A methionine on one helix of our target sits among the framework side chains of a nanobody, while the nanobody's third binding loop, CDR3, reaches across the neighbouring surface. That target is an acyl carrier protein from Hyphomicrobiales.

Its sequence is: MLEGIEPDTLERLLDLVAKEGMVERDALKPDASFEDLGIESADMVVILMAIEEEFGVYIPVDGELAEATTVGDFLKVLSERMKEGAA

Our starting nanobody is: QVQLVESGGGMVQPGGSLRLSCAASGFDIEDYDMSWVRRAPGKGPEWVSTISEDDGTVDYADSVKGRFTISRDNAKNTLYLQMNSLKPEDTALYYCAKIPSGSPFNNLYWGQGTQVTVSS

Modelled complex:
């Protein structure tokens, strides 16, 4: 489970990923990889921009995010960025 | 250091044309898939077009197909988007993006965008 993210915020994040990645919400399990979901790098540009707009967070696409390969990895990085922005 | 600088935006009447440029430095654009993405007020971001590094294959969103043409000039290291028959719905901030060839996030970059405004 992803700790530190409010349940409503988590649902909005997953809705954005599903919408912009053109995947079913049920497919967005923590261990699902973006490659297996068919989410391409061009789709990730749109997804990150949508998240930045919706939540007002800056998400650098290098460092920790560059190593994310699954939905769970991605959400963990986002949770850490949201904590830093809230501080 | 990777840098992408978009330019060529402006105000134009419906039916008009603009050509956007994206000057790249720190990498060779011929080695990567390159994309245009736009962000309109009150809407989420929308993918517009991609040109593939592999074979130069181009692809477009249905909303712009037949009106927009993506191209690149490898000698100038510059990506272009020719926009014809512009509509008010095309009003947006347009970004070019360097698409990584491995991990979906690794070395993903986009510029600061250039504004296109289409109004009667």
């Amino acid at each position: 489970m992803l700790e530190g993210i409010e349940p409503d915020t988590l649902e909005r994040l997953l809705d954005l990923v599903a919408k912009e990645g053109m995947v079913e919400r049920d497919a967005l399990k923590p261990d699902a990889s973006f490659e297996d979901l068919g989410i391409e790098s061009a789709d990730m540009v749109v997804i990150l921009m949508a998240i930045e707009e919706e939540f007002g967070v800056y998400i650098p696409v290098d460092g920790e995010l560059a190593e994310a390969t699954t939905v769970g990895d991605f959400l963990k990085v986002l949770s850490e960025r949201m904590k830093e922005g809230a501080a | 250091q990777v840098q992408l600088v978009e330019s060529g935006g402006g105000m134009v009447q419906p039916g008009g044309s603009l050509r956007l440029s994206c000057a790249a430095s720190g990498f060779d654009i011929e080695d990567y898939d390159m994309s245009w993405v736009r962000r309109a007020p009150g809407k989420g971001p929308e993918w517009v077009s991609t040109i593939s590094e592999d074979d130069g294959t181009v692809d477009y969103a249905d909303s712009v197909k037949g009106r927009f043409t993506i191209s690149r000039d490898n000698a100038k290291n510059t990506l272009y988007l020719q926009m014809n028959s512009l509509k008010p719905e095309d009003t947006a901030l347009y970004y070019c993006a360097k698409i990584p060839s491995g991990s979906p996030f690794n070395n993903l970059y986009w510029g600061q965008g250039t504004q296109v405004t289409v109004s009667s």

Every structure and every change in binding we discuss is a prediction, and none is a measurement. Numbering runs sequentially along each chain, without an antibody scheme. Mutations are always in the binder, and each variant builds on the current lead, initially the starting design.

## Variant 1

We begin with Thr50Phe, Pro104Gln and Asn106Trp. Thr50, in CDR2, grazes the target's Ala42, while in CDR3, Pro104 rests on target Phe34 and Asn106 on Ala66. The combination is predicted to weaken binding. No reliable pose emerges, so contacts cannot tell us which mutation is responsible.

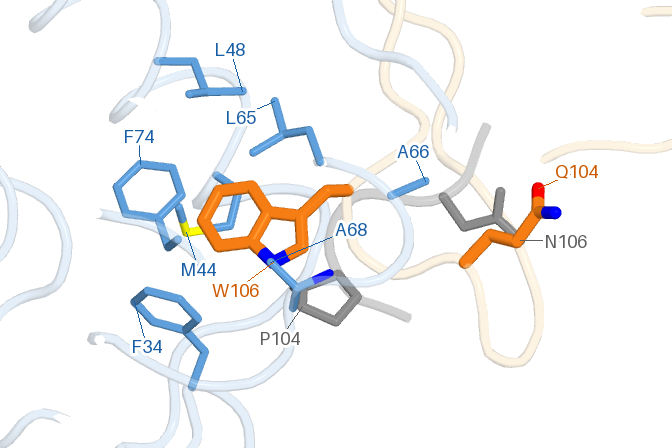
Asn106Trp and Pro104Gln near target Phe34 and Ala66, with old side chains gray, new ones orange and target residues blue. Throughout, dashed lines are the polar contacts of just the one model drawn; the text goes by what most predictions agree on, which may be fewer bonds.

## Variant 2

Pro100Gly removes a CDR3 ring that lies against the target's Ser41. Predicted binding is essentially unchanged, and we keep the starting design. Glycine only brushes Ser41, suggesting that the ring's packing contributes little here.

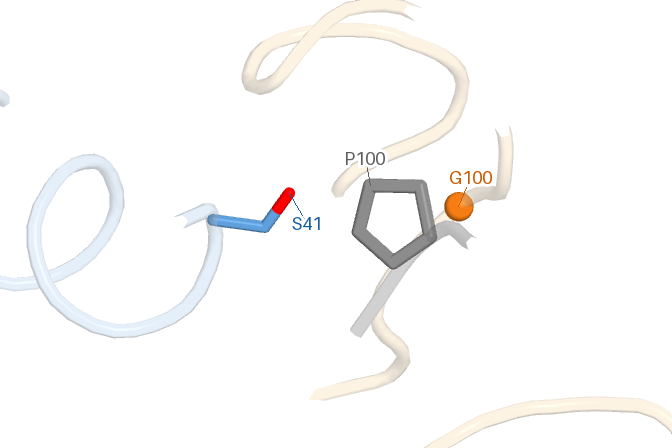
Pro100Gly beside target Ser41.

## Variant 3

Now take Ile99Leu, Pro100His and Phe105Leu, all in CDR3. Ile99 touches the target's Ser41 and Ala42, and Pro100 touches Ser41. Phe105 occupies a hydrophobic patch formed by target Phe34, Met44, Leu48, Leu65, Ala66, Ala68 and Phe74. Together the mutations are predicted to strengthen binding, and this becomes the current lead.

Leu99 keeps the same partners, and the His100 backbone hydrogen-bonds to Ser41. Leu105 meets target Met44, Val61, Ala66, Ala68 and Phe74, while the binder's Arg39 gains a hydrogen bond to the backbone of target Met49. The new bonds may help, but we cannot credit any single mutation.

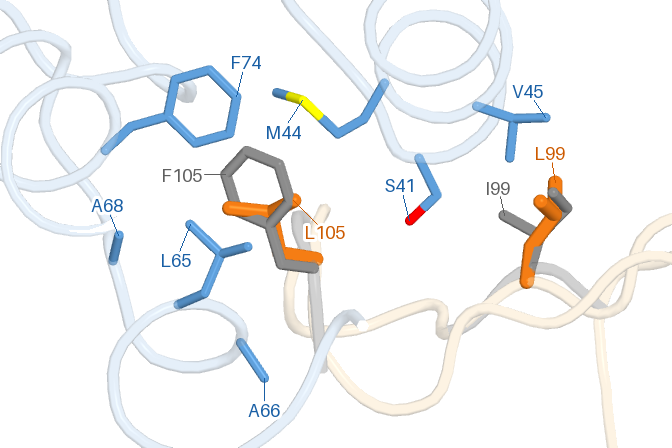
Phe105Leu and Ile99Leu among target residues including Ser41, Met44 and Phe74.

## Variant 4

Leu108Ile shifts the branch point of a CDR3 side chain touching the target's Ser41, Met44 and Val45. Modelled binding holds level, so leucine stays. Isoleucine contacts target Val45 and Val61, apparently trading one adequate hydrophobic fit for another.

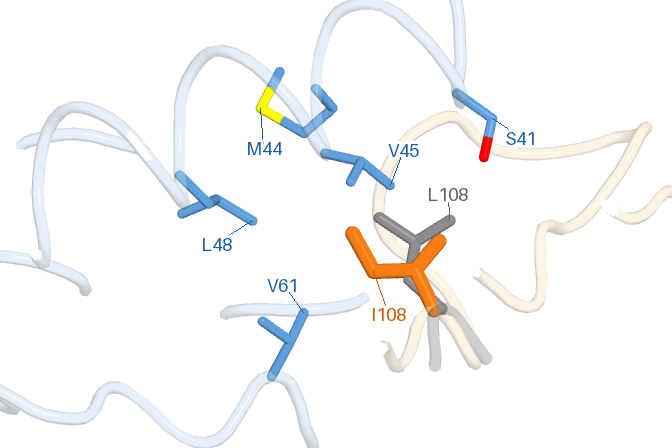
Leu108Ile with target Met44, Val45 and Val61.

## Variant 5

Leu108Phe puts an aromatic ring where leucine meets the target's Ser41, Met44 and Val45. This is predicted to weaken binding. The ring keeps those partners and adds Leu48 and Val61, but the binder's Ala97 loses target Val45. Perhaps the extra bulk displaces its neighbours: touching more residues need not mean fitting better.

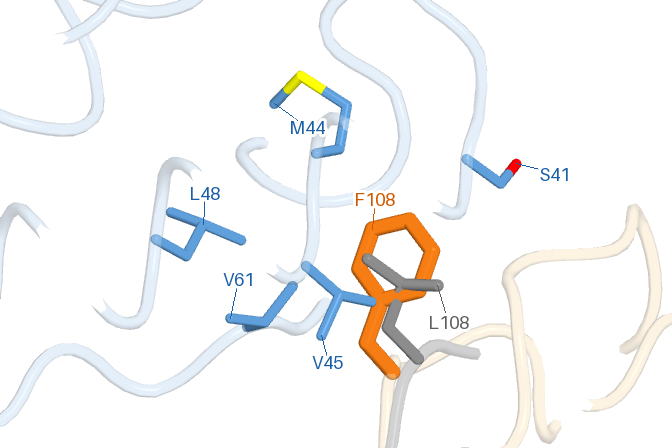
Leu108Phe with target Val45, Leu48 and Val61.

## Variant 6

Here we have Ser103Tyr, Pro104Tyr and Leu108Gln. In the current lead, Ser103 skims the target's Ser41 and Ala66, Pro104 lies against Phe34 and Glu40, and Leu108 meets Ser41, Met44 and Val45. The set is predicted to weaken binding greatly, and leaves no dependable pose. Crowding by the tyrosines and a polar amide on a greasy surface are both possible causes.

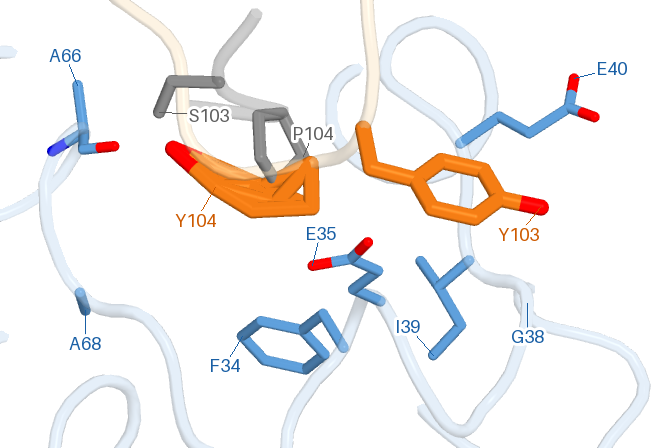
Pro104Tyr and Ser103Tyr near target Phe34, Glu40 and Ala66.

## Variant 7

Consider His100Arg, Pro104Lys and Leu108Met. The His100 backbone bonds to the target's Ser41, Pro104 touches Phe34 and Glu40, and Leu108 sits on Ser41, Met44 and Val45. The prediction is weaker binding.

Arg100 bonds instead to the backbone of target Ala66, and Met108 touches Ser41, Met44 and Val61. Lys104 finds no lasting partner, even though its predecessor touched a glutamate. The binder's Leu105 also loses target Met44 and Phe74, so the loop may be shifting out of its hydrophobic seat.

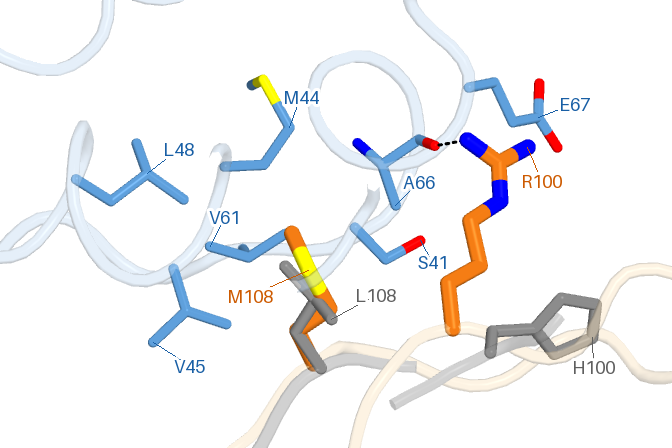
Leu108Met and His100Arg with target Ser41, Met44, Val61 and Ala66.

## Variant 8

Leu99Asp changes only the side chain lying against the target's Ser41 and Ala42. It is expected to weaken binding. There is no trustworthy pose to inspect, but a likely cost is taking water away from a charged group while also giving up leucine's packing.

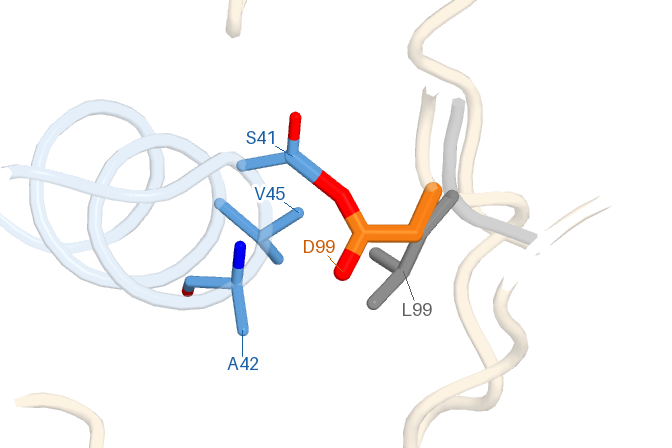
Leu99Asp near target Ser41, Ala42 and Val45.

## Variant 9

Asn106Val replaces an amide that now only grazes the target's Ala66. Computed binding scarcely moves, and the current lead stands. Valine makes equally light contact, and the binder's Val37 loses target Val46. A greasier side chain seems to offer little where it has so little to touch.

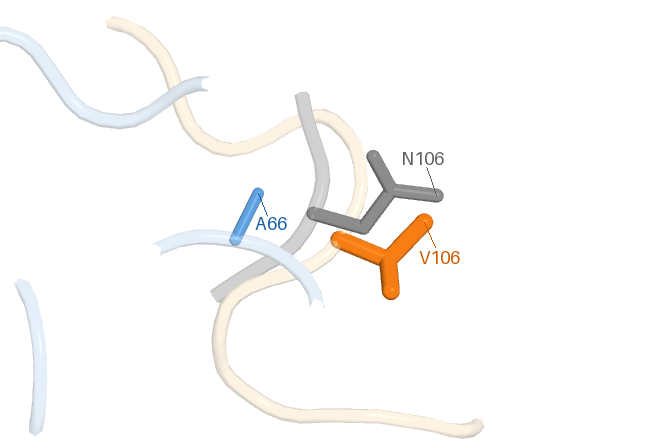
Asn106Val beside target Ala66.

## Variant 10

Next come Leu99Gln, Ser103Gln and Leu105Trp. Leu99 contacts the target's Ser41 and Ala42, Ser103 brushes Ser41 and Ala66, and Leu105 nestles among Met44, Val61, Ala66, Ala68 and Phe74. Predicted binding weakens sharply, with no convincing pose. Tryptophan may be too large and Gln99 too polar, though we cannot separate these effects.

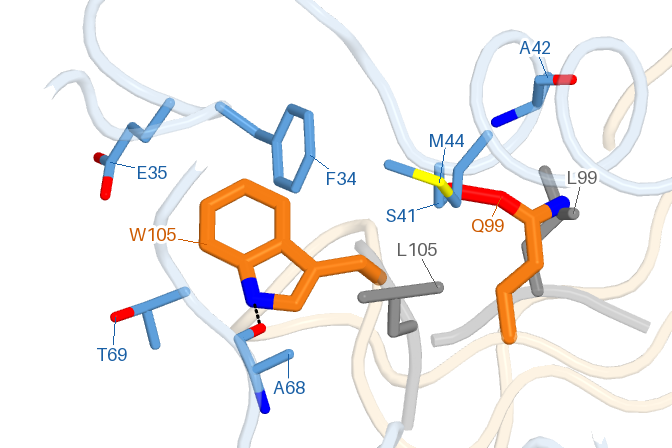
Leu105Trp and Leu99Gln near target Phe34, Ser41, Ala42 and Met44.

## Variant 11

Asp54Val removes a charge in CDR2, at a position with no persistent target contact. Predicted binding stays about the same, and the mutation is not kept. Valine finds no partner either, which probably explains the indifference.

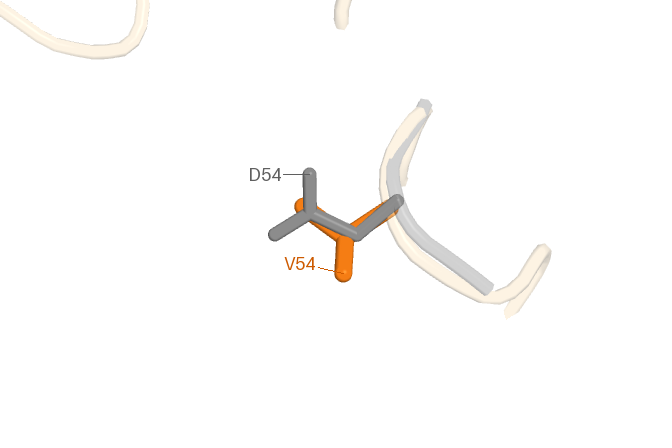
Asp54Val, with no target residue close enough to draw.

## Variant 12

His100Gly strips the side chain from a residue whose backbone hydrogen-bonds to the target's Ser41. It is predicted to strengthen binding, and we carry it forward in the current lead.

The backbone bond survives, and the binder's Pro104 now also reaches Ser41, although Val37 loses target Val46 and Leu105 loses target Ala68. Glycine may let the loop settle around Ser41. Recall that it made little difference when it replaced proline in the starting design, so its value seems to depend on what it replaces and what surrounds it.

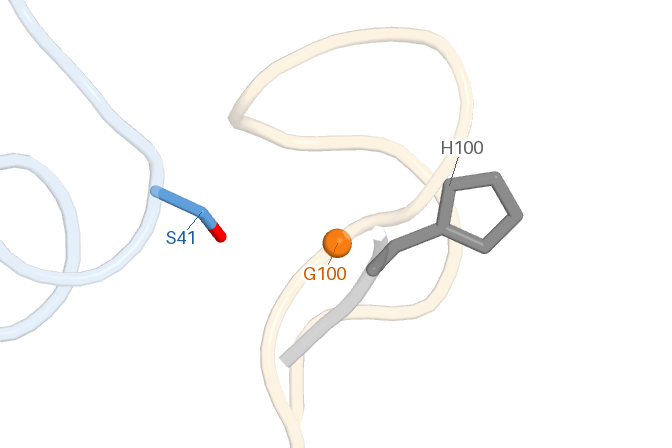
His100Gly beside target Ser41.

## Variant 13

Leu105Ile reshapes the side chain held among the target's Met44, Val61, Ala66 and Phe74. The swap is predicted to weaken binding. Isoleucine gains target Phe34 and Ala68 but gives up Val61, and the binder's Pro104 loses target Ser41. Branching next to the backbone may seat the loop less well.

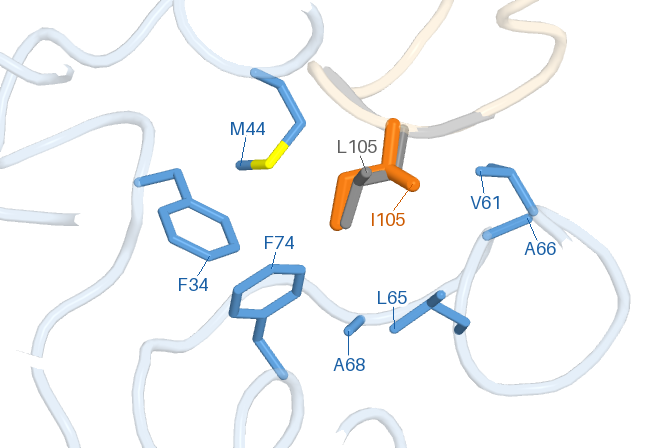
Leu105Ile among target Phe34, Met44, Val61 and Phe74.

## Variant 14

Leu105Ser puts a small polar group where leucine touches those same target residues, Met44, Val61, Ala66 and Phe74. Binding is computed to weaken. Serine retains Met44 and hydrogen-bonds to the backbone of target Leu65. The binder's Val37 regains target Val46, but Pro104 again loses Ser41. The new bond apparently cannot repay the lost packing.

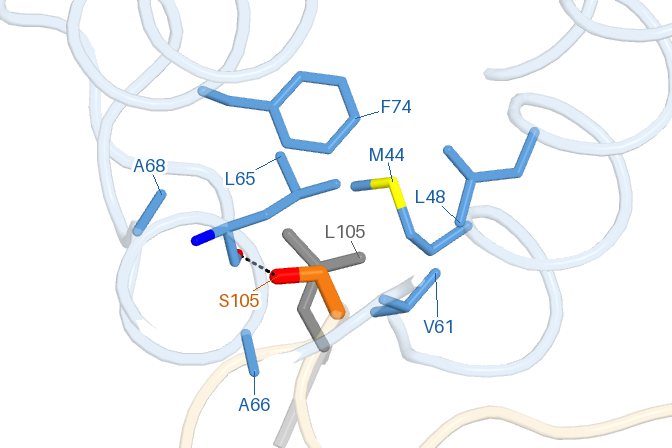
Leu105Ser with target Met44, Val61, Leu65 and Phe74.

## Variant 15

Asp54Val returns, now alongside Gly100, and the aspartate still has no stable contact with the target. Predicted binding is again about level, so aspartate stays. The binder's Val37 recovers target Val46, but Val54 itself appears to remain outside the interface.

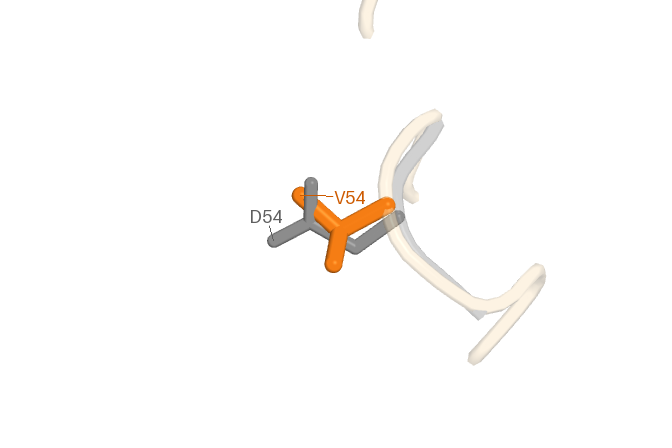
Asp54Val, again with no target residue near enough to show.

## Variant 16

Now combine Ser35Thr, Leu105Ile and Asn106Asp. Ser35, in CDR1, grazes the target's Ala42, Leu105 contacts Met44, Val61, Ala66 and Phe74, and Asn106 shares a backbone-to-backbone hydrogen bond with Ala66. These mutations are predicted to weaken binding.

Thr35 has no steady partner, Asp106 merely skims Ala66, and Ile105 trades Val61 for target Phe34, Leu65 and Ala68. The binder's Val37 regains target Val46, but Gly100 and Pro104 both let go of Ser41. Leu105Ile is unfavorable alone and plausibly contributes, though the others may too.

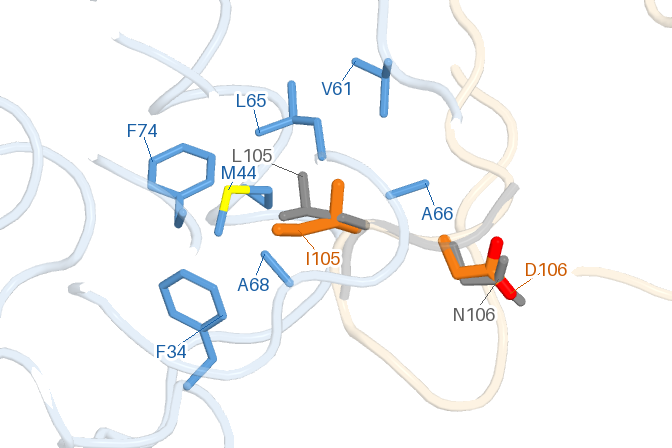
Leu105Ile and Asn106Asp with target Phe34, Val61 and Ala66.

## Variant 17

Leu99Ile, Leu105Ile and Leu108Glu alter the CDR3 leucines together. The first touches the target's Ser41 and Ala42, the second Met44, Val61, Ala66 and Phe74, and the third Val45. We see a large predicted weakening of binding, and no credible pose. A charge beside Val45 could compound the cost of Leu105Ile, but we have no contacts to confirm that.

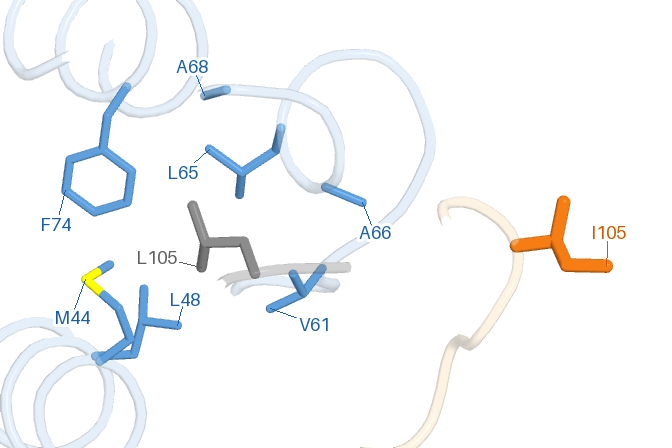
Leu105Ile, with the variant laid onto the earlier design's pose, near target Met44, Val61 and Phe74.

## Variant 18

Asn107Gly removes a CDR3 side chain that has no regular contact with the target. The mutation is predicted to strengthen binding, and it joins the current lead. Glycine has no steady contact either, and the binder's Arg39 loses its hydrogen bond to target Met49. The contacts do not explain this gain, though glycine might ease the loop's turn.

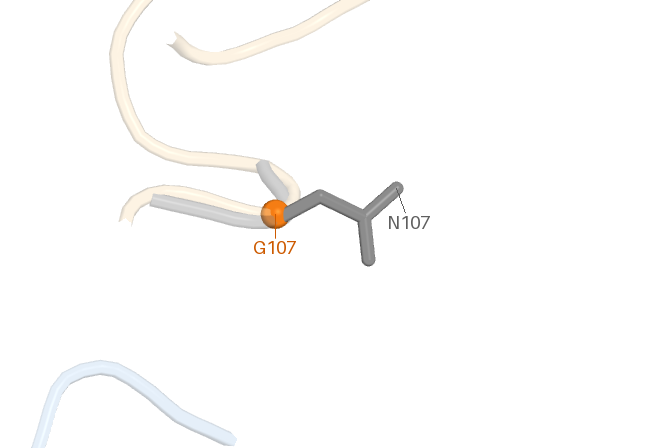
Asn107Gly, with no target residue within drawing distance.

## Variant 19

Ser103Thr adds a methyl group to a residue lightly touching the target's Ala66 and Thr69. Predicted binding is much the same, so serine stays. Threonine hydrogen-bonds to the Ala66 backbone and leans on Thr69, but those gains may only offset the cost of displacing water.

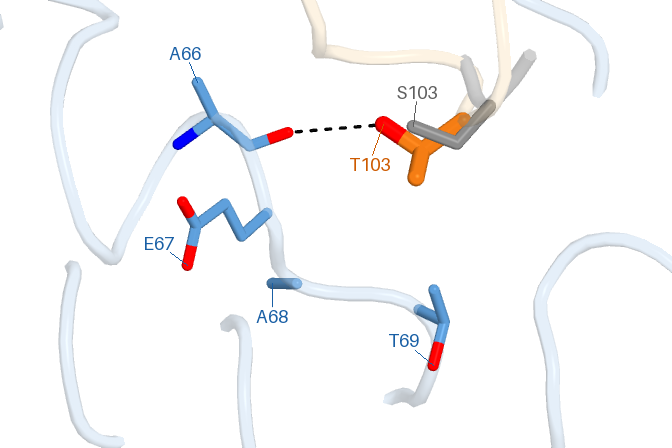
Ser103Thr with target Ala66 and Thr69.

## What this target wants

The best design overall is variant 18, which carries Ile99Leu, Pro100Gly, Phe105Leu and Asn107Gly relative to the start. It is predicted to bind far more strongly than the starting nanobody, and its interface is modelled with moderate confidence.

Its sequence is: QVQLVESGGGMVQPGGSLRLSCAASGFDIEDYDMSWVRRAPGKGPEWVSTISEDDGTVDYADSVKGRFTISRDNAKNTLYLQMNSLKPEDTALYYCAKLGSGSPLNGLYWGQGTQVTVSS

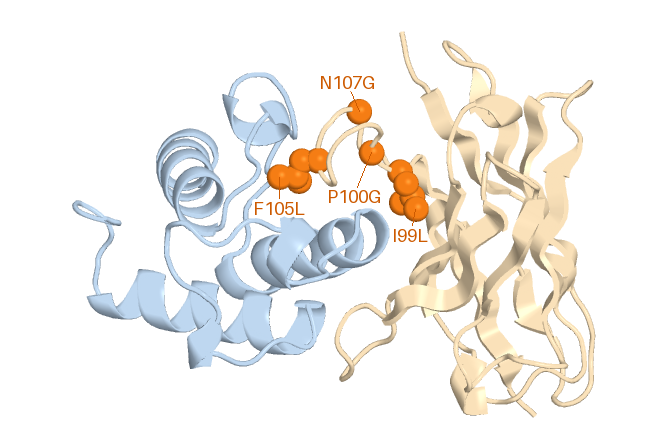
The whole final complex, with the target pale blue, the binder pale orange and side chains that differ from the start as orange spheres.

Let us return to that methionine, the target's Met49. The binder's Val37, Arg39, Pro45, Tyr95 and Trp110 surround it, while Val37, Ala97 and Trp110 cover target Val45. None of these binder positions is mutated here, so their importance is inferred from the model alone.

In CDR3, the predictions favor medium-sized hydrophobic side chains: leucine at 99 against the target's Ser41 and Ala42, leucine at 105 among Met44, Val61, Ala66 and Phe74, and leucine or isoleucine at 108 over Val45. They also favor glycine at 100 and 107, perhaps to let the loop settle. Pro104 stays against target Phe34, Glu40 and Ser41, although its replacements are tested only in combinations. The hydrogen bonds come from the binder's backbone, linking Gly100 and Pro104 to target Ser41 and Asn106 to target Ala66.

The predictions argue against aspartate at 99, isoleucine or serine at 105, phenylalanine at 108, and combinations that make the leucine positions polar or charged. What they favor is a loop whose hydrophobic side chains fit in shape as well as size, and whose backbone can reach the target's Ser41 and Ala66.